# Designing a nanobody against a Desmospora iron-sulfur cluster assembly protein

Target, an iron-sulfur cluster assembly protein from Desmospora: MEVIIEPNTHQRLMECRPTTDAALRLAALHEGCGCGATLLYEMNWDLPQPDDLRQEVGSITVVVDRESALYFDSTLQVEHLPDANGFSLKSANQIYLSNTAL

Starting nanobody, numbered sequentially along the chain: QVQLVESGGGLVQAGGSLRLSCAASGSIARILYVGWYRQAPGKQRDFLAVIFLTGNTDYADSVKGRFTISRDNAKNTAYLQMNSLKVEDTAVYYCAAKFAGEGGGKYWGQGTQVTVSS

Here is the predicted structure of the unmutated complex.
């Protein structure tokens, strides 16, 4: 899994993170019960865990737990949205989050 | 409209303890993280502690071992237990919280005064 963060987005992420130890966690969460469960995607700050998949993008660490990783494409893009004052998470095939505050 | 309200501040002697609360109202969304900060007169606002949705915590070196952050998700409330207080802990204490959801917001409380006397 490769996460692309352009320099302007990287700078905004550094300004937003609550501590220098915080990593950007990408997660896919199951909502509901049974076979029809819906996936909810989240992007938020968290501390890295030993079993996380990790990628360093500049001074930002991106982490994904092993279960969540199954639901993301191999290449992801995190972008700052200046007009919305938030961030998006997407791949070439899918928008996971169109705008979230960090 | 989301509001964060700090409470539990006051006057305490050095070596004493206080427990601050940060209660959220006006939102049904999950809180992704809560942070505690403080600002002494003439100083910049300093980070103290953060608790994430996973329960993981982090602390500034100046308070590690003395302060403990916790949260009660059912009550949408976070706490800062402050032990072994020192005169230099005198400040206005603020909480901030980030709420889940697309377009979810980050909010600050108005602050509570903590004064530690020698």
């Amino acid at each position: 899994m490769e996460v692309i963060i352009e320099p302007n987005t990287h700078q905004r992420l550094m300004e937003c993170r609550p501590t220098t130890d915080a990593a950007l966690r990408l997660a896919a969460l199951h909502e509901g019960c049974g076979c029809g469960a819906t996936l909810l995607y989240e992007m938020n700050w968290d501390l890295p865990q030993p079993d996380d998949l990790r990628q360093e993008v500049g001074s930002i660490t991106v982490v994904v737990d092993r279960e969540s990783a199954l639901y993301f494409d191999s290449t992801l893009q995190v972008e700052h949205l200046p007009d919305a004052n938030g961030f998006s998470l997407k791949s070439a095939n899918q928008i996971y989050l169109s705008n979230t505050a960090l | 409209q989301v509001q964060l309200v700090e409470s539990g501040g006051g006057l305490v002697q050095a070596g004493g303890s206080l427990r601050l609360s940060c209660a959220a109202s006006g939102s049904i969304a999950r809180i992704l993280y809560v942070g505690w900060y403080r600002q002494a007169p003439g100083k910049q606002r300093d980070f103290l502690a953060v608790i994430f949705l996973t329960g993981n915590t982090d602390y500034a070196d100046s308070v590690k071992g003395r302060f403990t952050i916790s949260r009660d998700n059912a009550k949408n409330t976070a706490y800062l237990q402050m032990n072994s207080l020192k005169v230099e802990d005198t400040a206005v204490y603020y909480c901030a919280a980030k709420f889940a959801g697309e377009g979810g917001g980050k909010y600050w409380g108005q602050g509570t005064q903590v004064t530690v006397s020698s």

All structures and binding outcomes here are computed predictions rather than measurements.

## Round 1: K98→R and G104→S

These two substitutions in the binder's CDR3 leave predicted binding about the same. Like the lysine it replaces, R98 hydrogen-bonds to the backbone of target A101 and packs against A101 and L102. Position 104 only grazes A101, whether it holds glycine or serine. The pair seems to offer the target nothing new, and the starting design is kept.

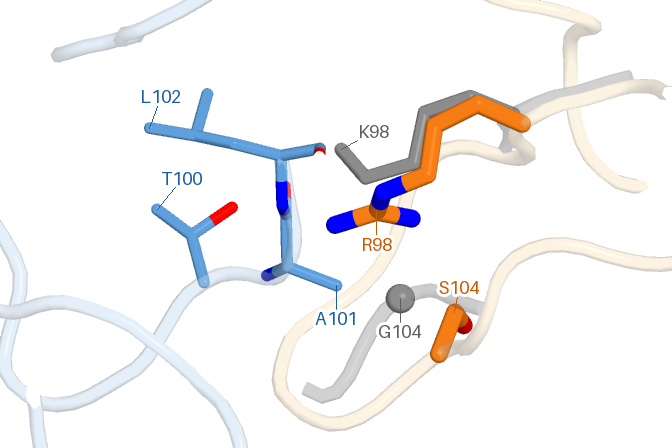
K98→R and G104→S near target T100, A101 and L102, with old side chains in gray, new ones in orange and target residues in blue. The close-ups each come from a single predicted structure, whose polar contacts are dashed; only those that persist from model to model count as bonds in the text.

## Round 2: F52→Q

This CDR2 substitution is predicted to weaken binding sharply. Binder F52 packs against target P18, W45, D46 and L47, a patch with a good deal of nonpolar surface. With glutamine there, the complex cannot be modelled with confidence. A flexible, polar side chain is probably a poor stand-in for a broad aromatic ring on this surface, and F52 stays.

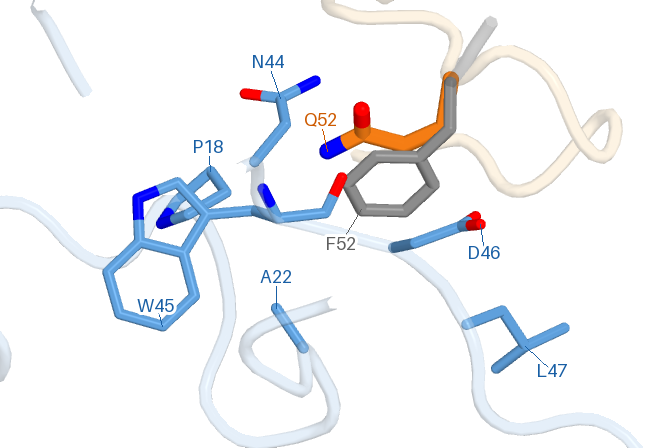
F52→Q beside target P18, W45, D46 and L47.

## Round 3: N56→R and G104→S

The predicted effect of this pair is negative. In CDR2, binder N56 hydrogen-bonds to target D46 and Q49 and rests against L47, while G104 has only a marginal contact with A101. The variant yields no reliable binding geometry. Losing the asparagine's hydrogen bonds is a plausible cause, although this round cannot separate the two substitutions. Neither is adopted.

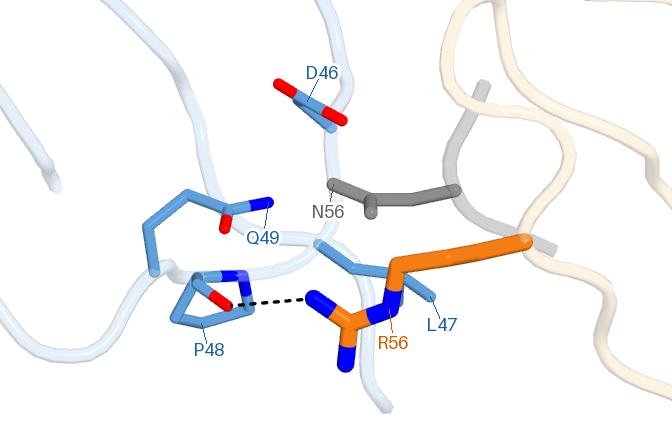
N56→R near target D46, L47, P48 and Q49.

## Round 4: N56→Y

With tyrosine at position 56, the nanobody is expected to be a much weaker binder. Asparagine's compact amide can both donate and accept hydrogen bonds, which suits target D46 and Q49. Tyrosine carries its polar group at the far end of a rigid ring and may be unable to meet the same partners. Its placement on the target is uncertain, and the starting design remains the best design so far.

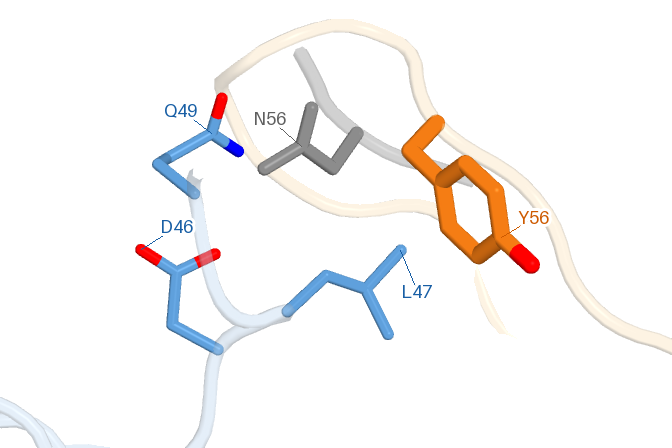
N56→Y near target D46, L47 and Q49.

## Round 5: Y33→F and F52→Q

Together, these substitutions are predicted to weaken binding greatly. Binder Y33, in CDR1, and F52 both lean on target W45 in the starting design, and the variant has no dependable docked arrangement. Because F52→Q alone has a similarly large effect, this round says little about Y33→F. Both are discarded.

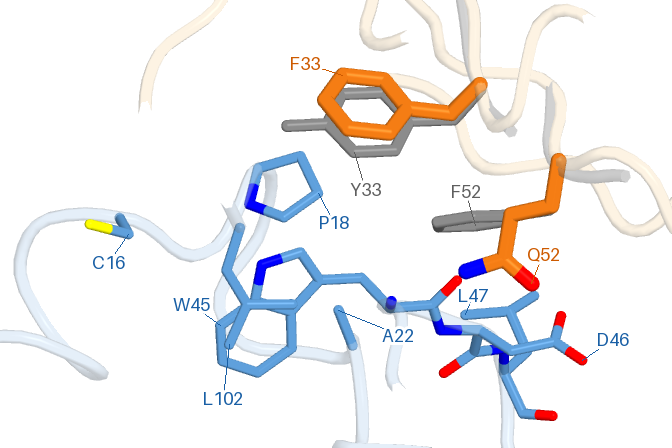
F52→Q and Y33→F, with the variant laid onto the earlier design's pose, near target C16, P18, W45, D46 and L47.

## Round 6: V50→M

This CDR2 substitution is predicted to strengthen binding. The short valine scarcely reaches target P18 and T19, whereas methionine packs against both. Its longer, flexible, nonpolar side chain probably fills space beside the proline ring and the threonine of this target loop. The M50 variant becomes the best design so far.

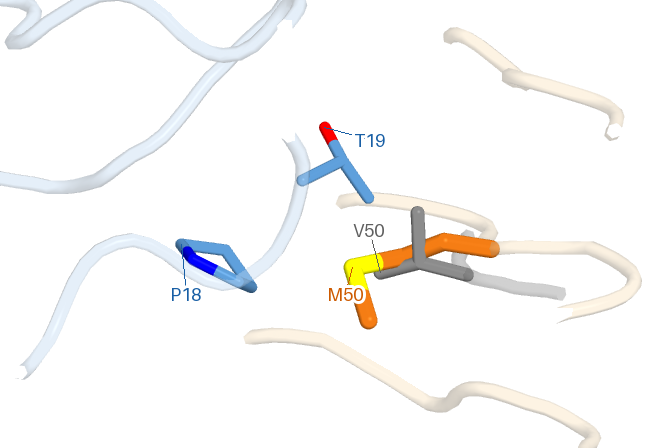
V50→M beside target P18 and T19.

## Round 7: F99→I and G104→S

For this CDR3 pair, the predicted effect is positive. Binder position 99 has no persistent contact with the target as either phenylalanine or isoleucine, and position 104 loses its faint touch on target A101. The contacts therefore do not explain the gain. A change in the loop's shape or flexibility is possible, but neither substitution can be credited individually. Both are carried forward with M50.

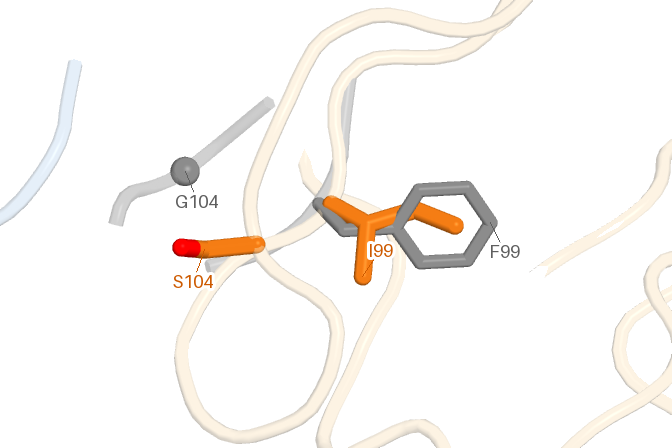
G104→S and F99→I, with the old binder laid onto the new pose and no target residue close enough to be drawn.

## Round 8: Y33→F

Made alone, this substitution is predicted to weaken binding considerably. In the best design so far, binder Y33 packs against target P18. Phenylalanine keeps that contact and also meets W45, so lost packing does not account for the result. The only chemical difference is the tyrosine hydroxyl, which may have a polar or structural role that these contacts do not reveal. Y33 is retained.

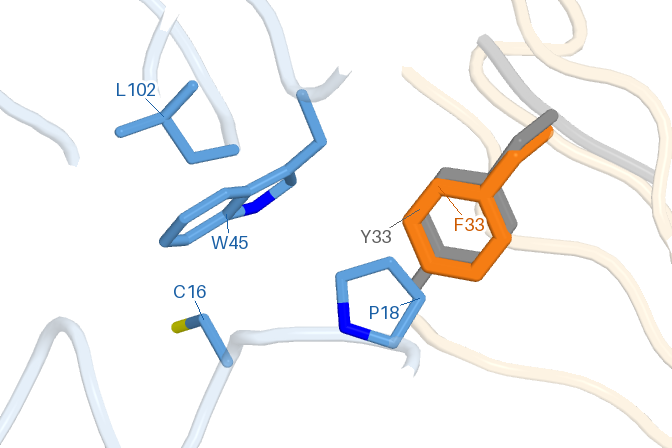
Y33→F among target C16, P18, W45 and L102.

## Round 9: N56→R

Arginine at position 56, now without an accompanying substitution, is expected to make a far weaker binder. It replaces an asparagine that hydrogen-bonds to target D46, and no trustworthy model of the complex emerges. A positive charge might seem a natural partner for aspartate, but arginine is probably too long to reproduce the asparagine's fit. The design from round 7 stands.

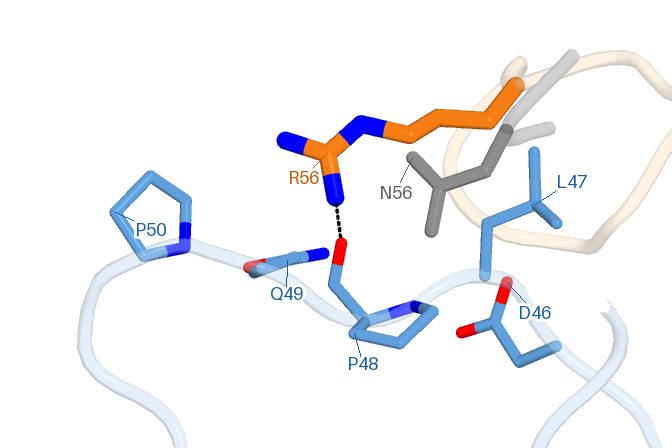
N56→R near target D46, L47, P48 and Q49.

## Round 10: T54→S

The predicted effect of this small CDR2 substitution is negative. Binder T54 both hydrogen-bonds to target D46 and packs against it. Serine preserves the hydroxyl and the hydrogen bond, but it lacks threonine's methyl group and the packing disappears. This suggests that the position needs a snug fit as well as a hydrogen-bond donor, so T54 is kept.

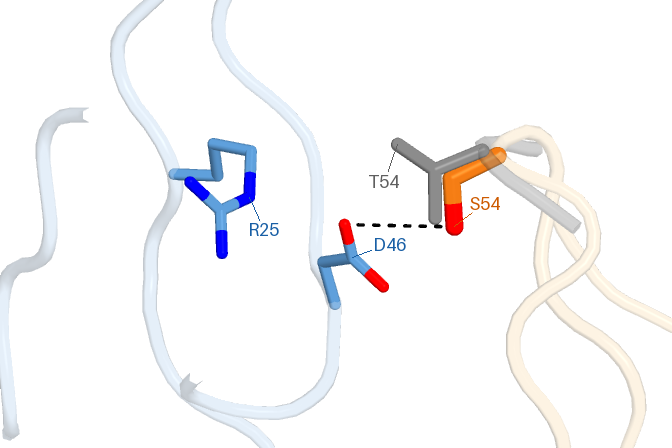
T54→S near target R25 and D46.

## Round 11: V34→T

This CDR1 substitution is predicted to strengthen binding. Neither valine nor the similarly shaped, more polar threonine makes lasting contact with the target. Elsewhere, binder D58 now packs against target D21, though a closer approach of two acidic residues is not an obvious benefit. The effect is presumably indirect, perhaps a small shift in how the binding loops sit. T34 joins M50, I99 and S104 in the best design so far.

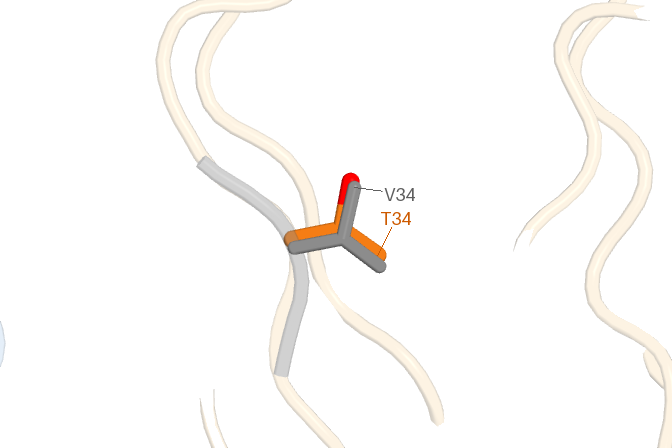
V34→T, with no target residue close enough to be drawn.

## Round 12: T54→S and N56→I

This double substitution is expected to give a much weaker binder. Binder T54 and N56 each hydrogen-bond to target D46 and pack against it, and once both are replaced the binding mode becomes uncertain. Isoleucine's side chain cannot form hydrogen bonds, and serine already gives up packing in round 10. The pair probably loosens the hold on D46 from both positions, and it is set aside.

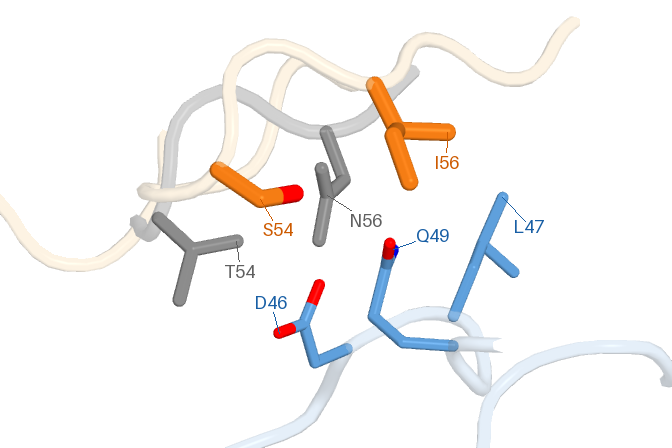
N56→I and T54→S near target D46, L47 and Q49.

## Round 13: N56→R

In the design that carries T34, this substitution is predicted to weaken binding severely. The asparagine it removes both packs and hydrogen-bonds with target D46, and the arginine variant cannot be placed confidently on the target. The agreement with round 9 suggests that the preference for asparagine is local and holds whichever residue occupies position 34. N56 remains.

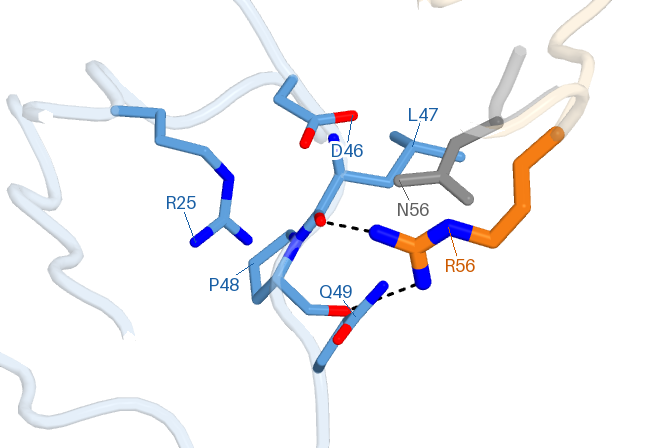
N56→R near target R25, D46, L47 and Q49.

## Round 14: M50→V and K98→R

The predicted effect of these two substitutions is strongly negative. Binder V50 still packs against target P18 but no longer against T19, while R98 packs against L102 just as the lysine does.

Other binder residues respond as well. Y33 gains a hydrogen bond to the backbone of target C16 and F52 gains packing on P18, but D58 loses its hydrogen bond to T19 and its packing on D21. A poorer hold on the loop around T19 may outweigh the gains, though the cost cannot be assigned to either substitution from this round alone. Neither is carried forward.

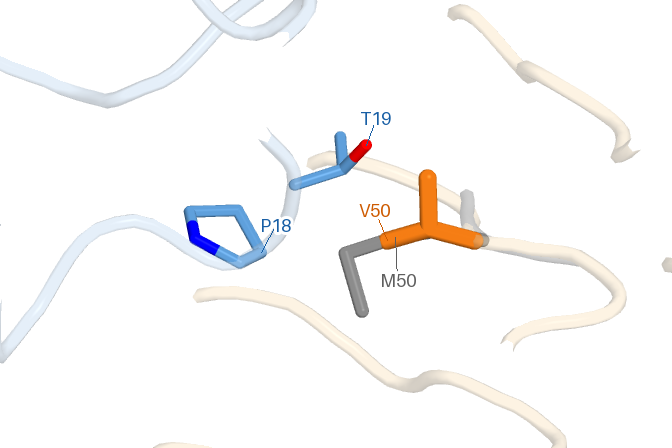
M50→V beside target P18 and T19.

## Round 15: N56→R and K98→R

With both arginines, the nanobody is expected to be a far weaker binder. R56 forms a salt bridge with target D46 and packs against D46 and Q49, but it also comes close to the positively charged target R25. R98 adds a hydrogen bond to the backbone of target L102, and binder D58 loses its packing on D21.

Repulsion from R25 may offset the salt bridge, which would fit the poor predictions for N56→R alone. A charged side chain has to suit the whole neighborhood it reaches into. The design from round 11 is retained.

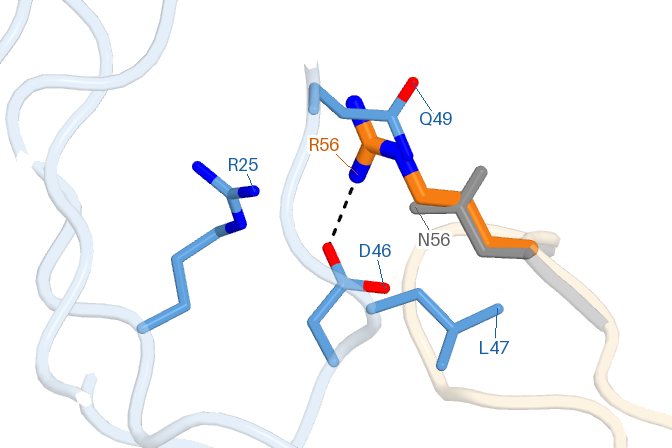
N56→R near target R25, D46, L47 and Q49.

## Round 16: M50→V

Restoring valine on its own is predicted to weaken binding. Binder M50 packs against both target P18 and T19, whereas V50 here packs only against T19. Binder D58 again loses its hydrogen bond to T19 and its packing on D21, so methionine appears to help seat this part of the interface. The larger loss in round 14 hints that K98→R adds a cost of its own in that setting. M50 stays.

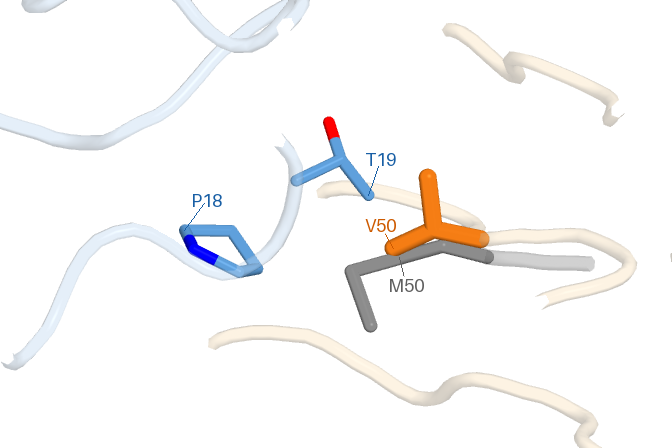
M50→V beside target P18 and T19.

## The final design and what the target favors

The best design overall comes from round 11 and carries V34→T, V50→M, F99→I and G104→S. It is expected to be a much stronger binder than the starting nanobody, and its interface is modelled with confidence.

Final sequence: QVQLVESGGGLVQAGGSLRLSCAASGSIARILYTGWYRQAPGKQRDFLAMIFLTGNTDYADSVKGRFTISRDNAKNTAYLQMNSLKVEDTAVYYCAAKIAGEGSGKYWGQGTQVTVSS

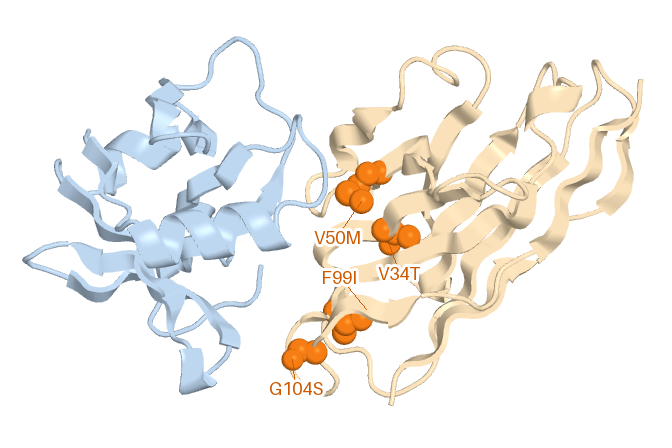
The whole final complex, with the target in pale blue, the binder in pale orange and side chains that differ from the start as orange spheres.

The predictions favor nonpolar packing on the target's P18–T19 loop and on the stretch from W45 to L47. Binder position 50 does better with methionine's reach than with valine. Position 52 favors phenylalanine, which in the final design covers target A22, W45, D46 and L47. Position 33, against P18, favors tyrosine with its hydroxyl intact. At target D46, the preference is for compact polar side chains that both hydrogen-bond and pack, namely binder T54 and N56.

Around this core, binder R30 forms a salt bridge with target E42, F47 packs against T19, L32 meets A101 and L102, and D58 hydrogen-bonds to T19 while lying against D21 and L47. These positions are never varied, so their preferences remain untested. Binder K98 packs against L102, and no variant with arginine there is predicted to do better. T34 and the I99 and S104 pair are favored without steady target contacts, probably for indirect reasons.

The predictions argue against glutamine at binder position 52, phenylalanine at 33, and shorter side chains at 50 or 54. They also disfavor every replacement tried for N56, including arginine, which can pair with target D46 but in doing so brings its charge close to target R25.